The binder covers a broad, largely hydrophobic surface of polyhydroxyalkanoic acid synthase from Litoribrevibacter albus, where helices and strands lie together and charged residues line the edges. It is a 73-residue minibinder made of two helices joined by a loop.

Target sequence: MSFDKGQFVENPCFRVECSAFNPRWFSGMAKISVKKDHNLGLEQALKDAEQLALMLADRFDAKYEWKGNKLVFHRTGVKGFLDVTETTLEIHVELALLMRPFKAVVEREIHNYLEKELR

Starting binder: SRELILEMAKGAAFAVAIIVVILARSEENRRRRRRGQNGSEERIRRLFRIALRLADRLEPAIIRELERQQQQQ

The two are predicted to dock like this:
């Protein structure tokens, strides 16, 4: 059961100017956030991130750019960033409202991957 | 329209691929603790293949389902 059931459901993600819940930035869209530790060191992690970004951006018609150690990416319907530090990889993905039916599919496929790969 | 359906399906596949790759990278690193090892390029290619396999299964299924829904109108 959600904590704020009425406002979240009623909020149309189609328009992004309501700041009642997020005075700094609007977040009425579906969001997925993952943070994981690594011990690659900053330089190797940045190299890995860019190699993956190049391959994924080409396959999925996405664009990316670096803002410091943050790899910002976007395409139609999806945007987000990967934040790389000495010890962590943190990814934030925001799905446009039209992608809302796919949030459950995305989460299910991630869960299935974790079950199969982690056994 | 069909163009919108294709873009939405590709977007969903992209979201799955990028998140799975990050999760797989973190888990691989946790298990093996490979730092400075020569296998970094091989690891990246492996992660990319995992992402592509998931996307290749997901994208057409989503496209077919969305086209079916639109045809039923």
């Amino acid at each position: 059961m959600s904590f704020d059931k009425g406002q979240f459901v009623e909020n149309p993600c189609f328009r992004v100017e309501c700041s009642a819940f997020n005075p700094r930035w609007f977040s009425g869209m579906a969001k997925i956030s993952v943070k994981k530790d690594h011990n690659l060191g900053l330089e190797q992690a940045l190299k890995d991130a860019e190699q993956l970004a190049l391959m994924l951006a080409d396959r999925f018609d996405a664009k990316y750019e670096w803002k410091g150690n943050k790899l910002v990416f976007h395409r139609t319907g999806v945007k987000g960033f990967l934040d790389v530090t000495e010890t962590t990889l943190e990814i934030h993905v925001e799905l446009a409202l039209l992608m809302r039916p796919f949030k459950a599919v995305v989460e299910r496929e991630i869960h299935n991957y974790l079950e199969k790969e982690l056994r | 329209s069909r163009e919108l359906i294709l873009e939405m399906a590709k977007g969903a596949a992209f979201a799955v691929a990028i998140i799975v790759v990050i999760l797989a990278r973190s888990e691989e690193n946790r298990r093996r603790r490979r730092r400075g090892q020569n296998g970094s390029e091989e690891r990246i290619r492996r992660l990319f293949r995992i992402a592509l396999r998931l996307a290749d299964r997901l994208e057409p299924a989503i496209i077919r389902e969305l086209e079916r829904q639109q045809q039923q109108q």

All structures and binding outcomes here are computed, not measured. Each step makes one swap in the running best and is compared with it.

## Step 1: A12V

The binder's A12, in the first helix, packs against the target's F102. Changing it to valine is predicted to be damaging, so the starting design stays. The variant has no reliable modelled pose, which leaves the cause uncertain, though a branched side chain may be hard to fit in this arrangement.

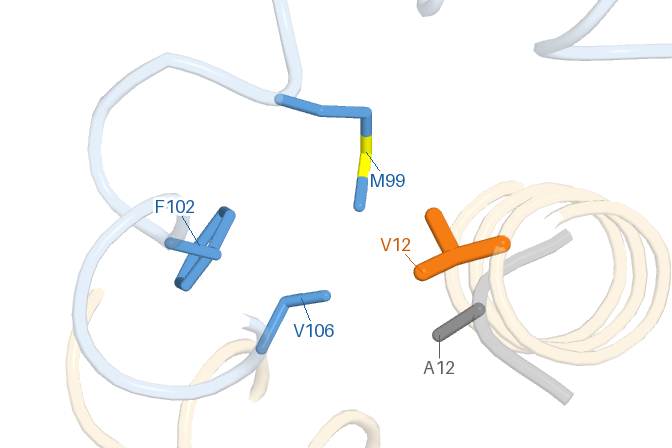
A12V beside the target's M99, F102 and V106, with the old side chain in gray, the new one in orange and target residues in blue. Dashes in these pictures mark polar contacts in a single prediction; the discussion ignores those that don't recur across predictions.

## Step 2: R35Y

R35 sits in the binder's loop and makes no lasting contact with the target. Tyrosine is predicted to be tolerated, with no gain, and is not kept. It finds no steady partner either, which probably explains why so different a side chain matters so little.

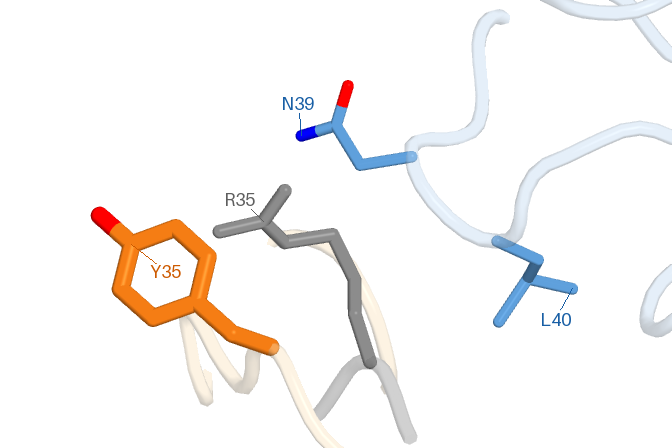
R35Y with the target's N39 and L40.

## Step 3: S26D

In the binder's first helix, S26 rests against the target's K36 and hydrogen-bonds to the backbone of D37. Aspartate leaves predicted stability about level, and the running best is unchanged. D26 forms a salt bridge with K36 but loses the backbone bond, so the trade may simply be even.

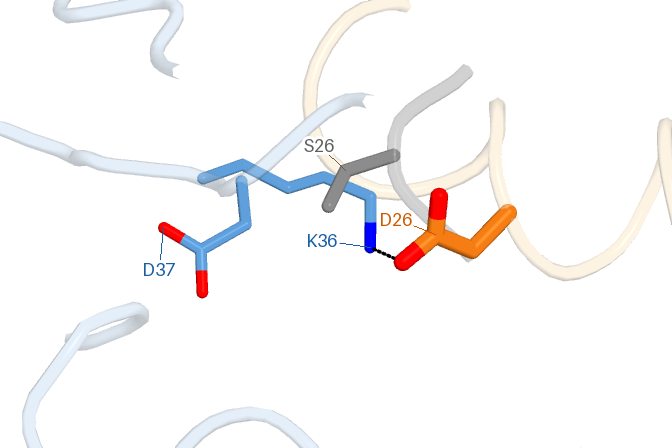
S26D with the target's K36 and D37.

## Step 4: A55I

The binder's A55, in the second helix, touches the target's F60. Isoleucine is predicted to destabilize the complex and is dropped. No dependable pose emerges, so there are no new contacts to read. One possibility is that the space beside the aromatic ring suits only a small side chain.

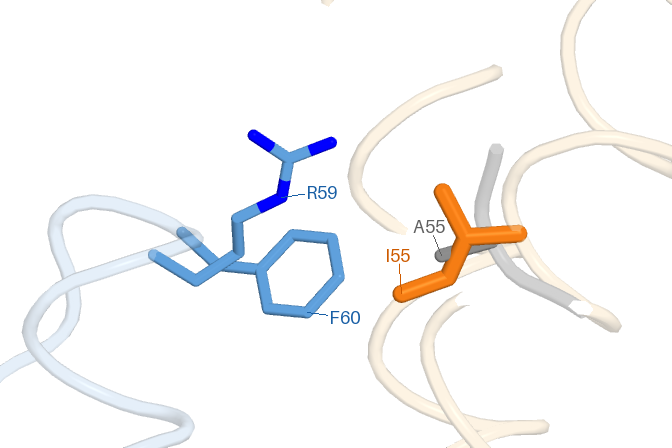
A55I with the target's R59 and F60.

## Step 5: N29S

Late in the binder's first helix, N29 hydrogen-bonds to the target's N39 and packs against L40. The swap to serine is predicted to stabilize the complex greatly, and it becomes the running best.

S29 bonds to the backbone of N39 and nestles against both N39 and L40. The shorter side chain probably lets the helix sit closer to this target loop, whose backbone offers a less mobile partner than a side chain would. Elsewhere, the binder's I44 gains contact with the target's Q51, while binder A13 leaves target F60.

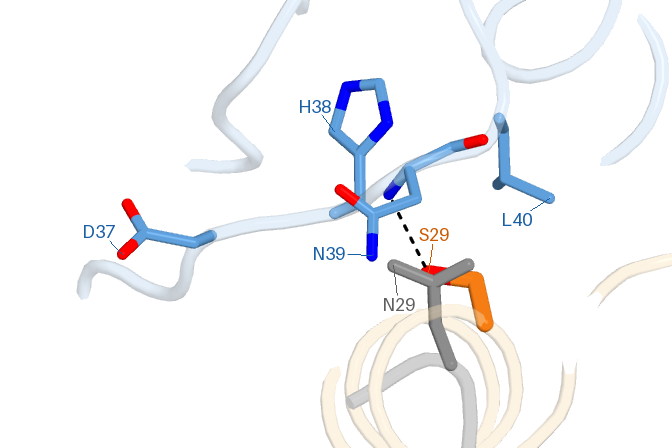
N29S with the target's D37, H38, N39 and L40.

## Step 6: S26L

In the new running best, the binder's S26 still bonds to the backbone of the target's D37. Leucine here is predicted to be damaging and is not carried forward.

L26 reaches the target's K36, H38 and L89, but the binder's S29 loses its bond to the N39 backbone, and binder I18 and I19 lose contact with target I91. The extra bulk seems to disturb the neighbouring fit.

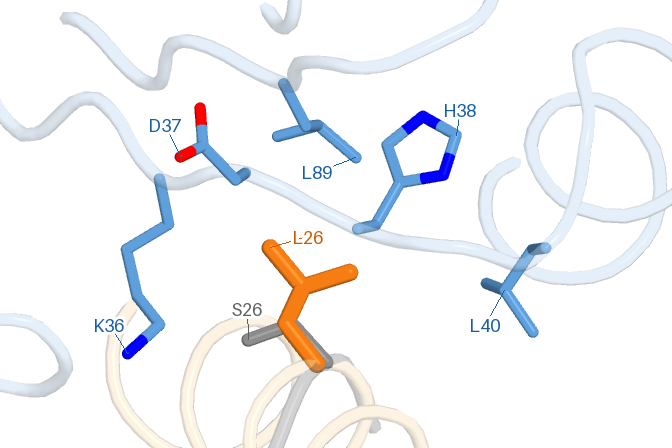
S26L with the target's K36, D37, H38, L40 and L89.

## Step 7: S26A

Alanine now replaces the binder's S26, the partner of the target's D37 backbone. This swap is predicted to be advantageous and joins N29S in the running best.

A26 packs against the target's K36, and the binder's R30 picks up target H38. The serine's hydrogen bond appears dispensable. Alanine favors a helix and takes little room, whereas leucine may be too large and aspartate's salt bridge brings no net benefit.

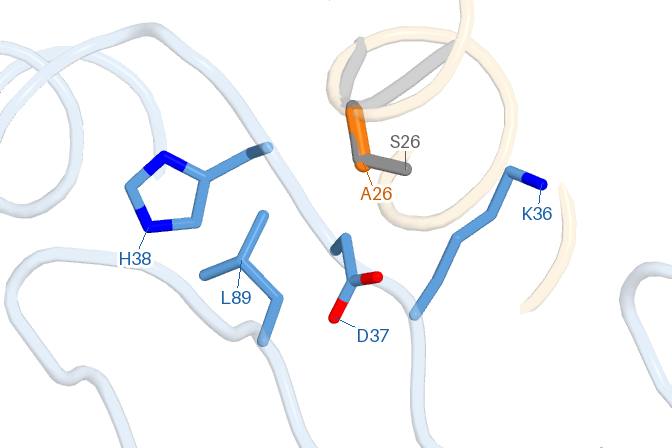
S26A with the target's K36, D37, H38 and L89.

## Step 8: F48Y

From the binder's second helix, F48 lies across the target's M55, L56 and R59. Tyrosine is predicted to be tolerated without improving matters, so phenylalanine stays. Y48 keeps the same partners, suggesting that the ring does the work and the hydroxyl adds little.

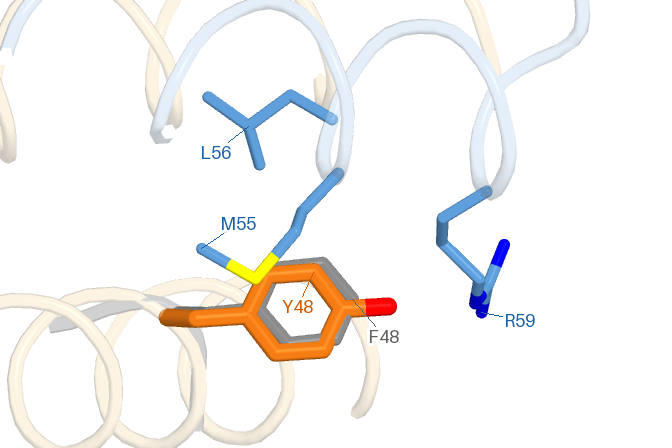
F48Y with the target's M55, L56 and R59.

## Step 9: V21F

The binder's V21, in the first helix, packs against the target's L52. With phenylalanine there, the complex is predicted to be strongly destabilized, and the swap is discarded.

F21 still touches that leucine, but the binder's R25, I44 and F48 lose packing against the target's D48, L52 and R59, respectively. The large ring probably crowds a closely fitted region, affecting both binder helices.

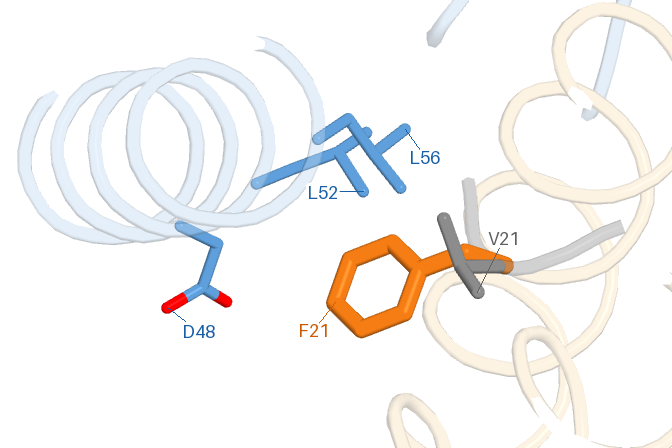
V21F with the target's D48, L52 and L56.

## Step 10: S40R

S40, near the start of the binder's second helix, only grazes the target's Q44. Arginine is predicted to be neutral and is not adopted. It makes a salt bridge with the target's D48 and a hydrogen bond to Q51. Such links at an interface edge compete with water and restrain a flexible side chain, which may cancel their benefit.

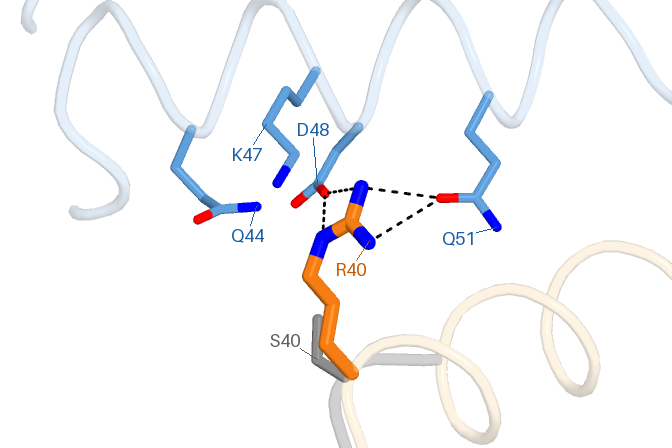
S40R with the target's Q44, K47, D48 and Q51.

## Step 11: A12V

Valine is tried again at binder position 12, where alanine now just brushes the target's M99 and V106. The swap is predicted to stabilize the complex and enters the running best.

V12 packs against the target's F102, and the binder's A15 gains contact with target V106. This swap was predicted to be damaging in step 1, and the only sequence differences since then are N29S and S26A. Together they may have reseated the helix, leaving a gap that valine can fill.

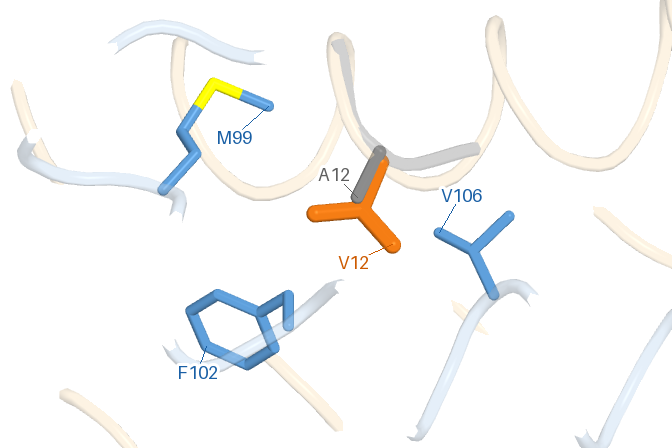
A12V with the target's M99, F102 and V106.

## Step 12: I62M

The binder's I62 meets the target's F102 from the second helix. Methionine is predicted to be highly damaging, so isoleucine remains.

M62 still touches F102, but the binder's V12 no longer does, and binder K10 loses both its packing on target F60 and its salt bridge with D61. The longer, more flexible side chain may rearrange the cluster around F102 and displace the first helix.

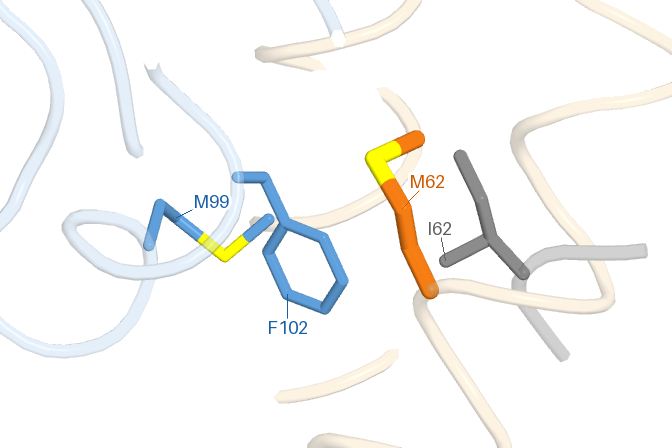
I62M with the target's M99 and F102.

## Step 13: E41P

E41, early in the binder's second helix, has no regular partner on the target. Proline is predicted to be tolerated but offers no advantage and is left out. It makes no steady contact either, and the binder's S40 loses its hydrogen bonds to the target's Q44 and D48. Those bonds may be worth little, and proline often fits in a helix's first turn.

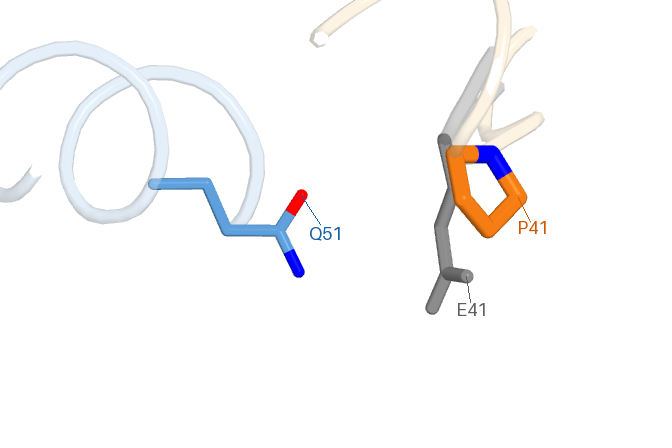
E41P with the target's Q51.

## Step 14: F48Q

Glutamine replaces the binder's F48, which covers the target's M55, L56 and R59. The change is predicted to destabilize the complex and is set aside.

Q48 hydrogen-bonds to the backbone of the target's Q51 and still touches M55, but gives up L56 and R59. Since tyrosine is tolerated here, the likely requirement is a broad ring that covers the patch.

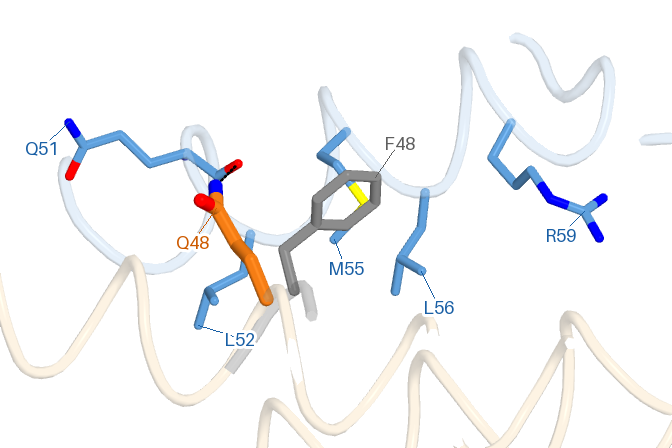
F48Q with the target's Q51, L52, M55, L56 and R59.

## Step 15: S40R

Arginine is tested again at binder position 40, where serine now hydrogen-bonds to the target's Q44 and D48. Predicted stability hardly moves, and serine stays. R40 again pairs with the target's D48 and Q51, apparently exchanging one set of polar contacts for another of similar value.

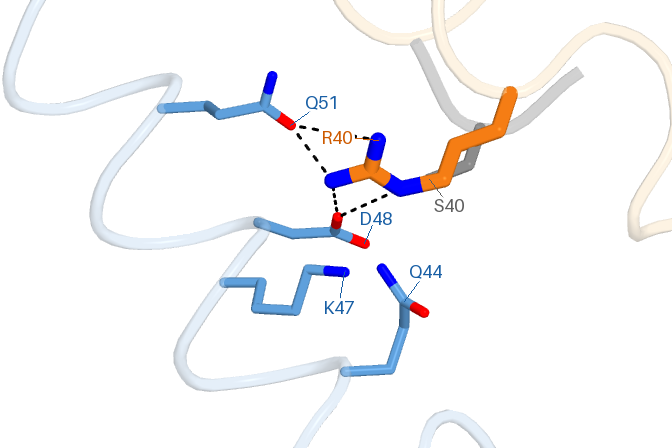
S40R with the target's Q44, K47, D48 and Q51.

## Step 16: E27W

In the binder's first helix, E27 packs against the target's K36 and L118 and forms a salt bridge with K36. Tryptophan is predicted to destabilize the complex severely and is not retained.

W27 finds no stable contact, and the pose shifts. Far along the helix, the binder's K10 loses the target's F60 and D61, and binder V12 loses target F102. Either the missing charge or the added bulk could be responsible.

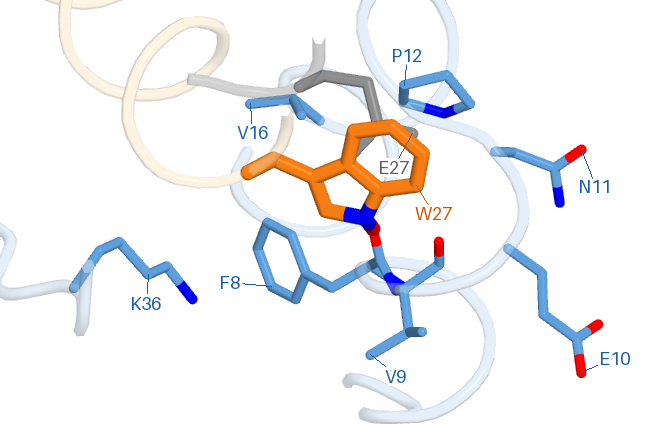
E27W with target residues including F8, V9, E10, N11 and K36.

## Step 17: I22V

The binder's I22 points from the first helix toward L82 and L89 on the target's strands. Trimming it to valine is predicted to be tolerated, with no improvement, and the running best stands. V22 reaches both leucines, so isoleucine's extra carbon seems unnecessary.

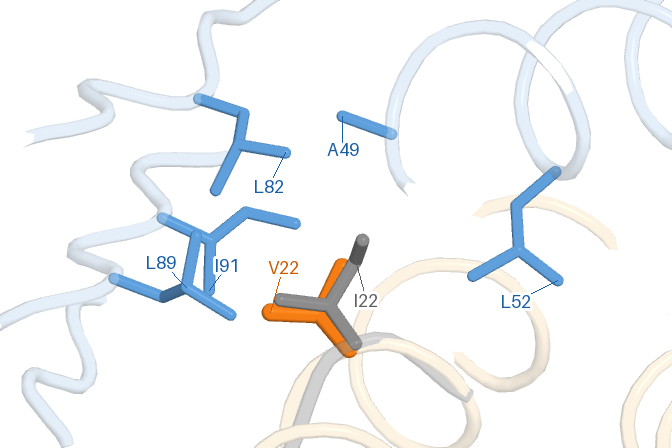
I22V with the target's A49, L52, L82, L89 and I91.

## What this target wants

The best design overall carries N29S, S26A and A12V. Its modelled interface is confident, and it is predicted to form a much more stable complex than the starting design.

Final binder: SRELILEMAKGVAFAVAIIVVILARAEESRRRRRRGQNGSEERIRRLFRIALRLADRLEPAIIRELERQQQQQ

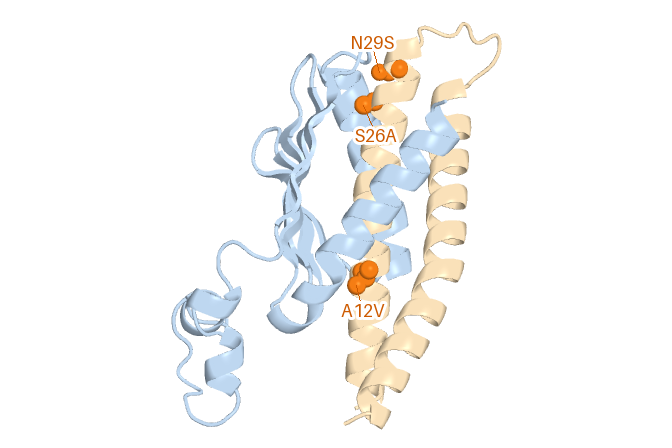
The final complex, with the target in pale blue, the binder in pale orange and side chains that differ from the start as orange spheres.

In the model, a hydrophobic stripe on the binder's first helix carries much of the interface. Binder F14 sits among the target's F60, F73 and V78, while binder I18, I19, V20 and L23 continue the packing, though none of these was varied. At the edges, binder E7, K10 and R25 pair with target R75, D61 and D48.

The predictions favor small side chains beside the target's K36 to L40 stretch, with serine at binder position 29 and alanine at 26. They favor glutamate at 27 facing the target's K36, an aromatic ring at 48, valine at 21, alanine at 55, and isoleucine or valine at 22. Around the target's F102, they favor isoleucine at binder position 62 and valine at 12, the latter only in the design that already has S29 and A26.

They argue against bulky replacements at binder positions 21, 26, 27 and 55, methionine at 62 and glutamine at 48. The swaps tried at 35, 40 and 41 make little difference. Overall, the predictions favor a close fit that preserves neighbouring contacts over simply adding bulk or salt bridges.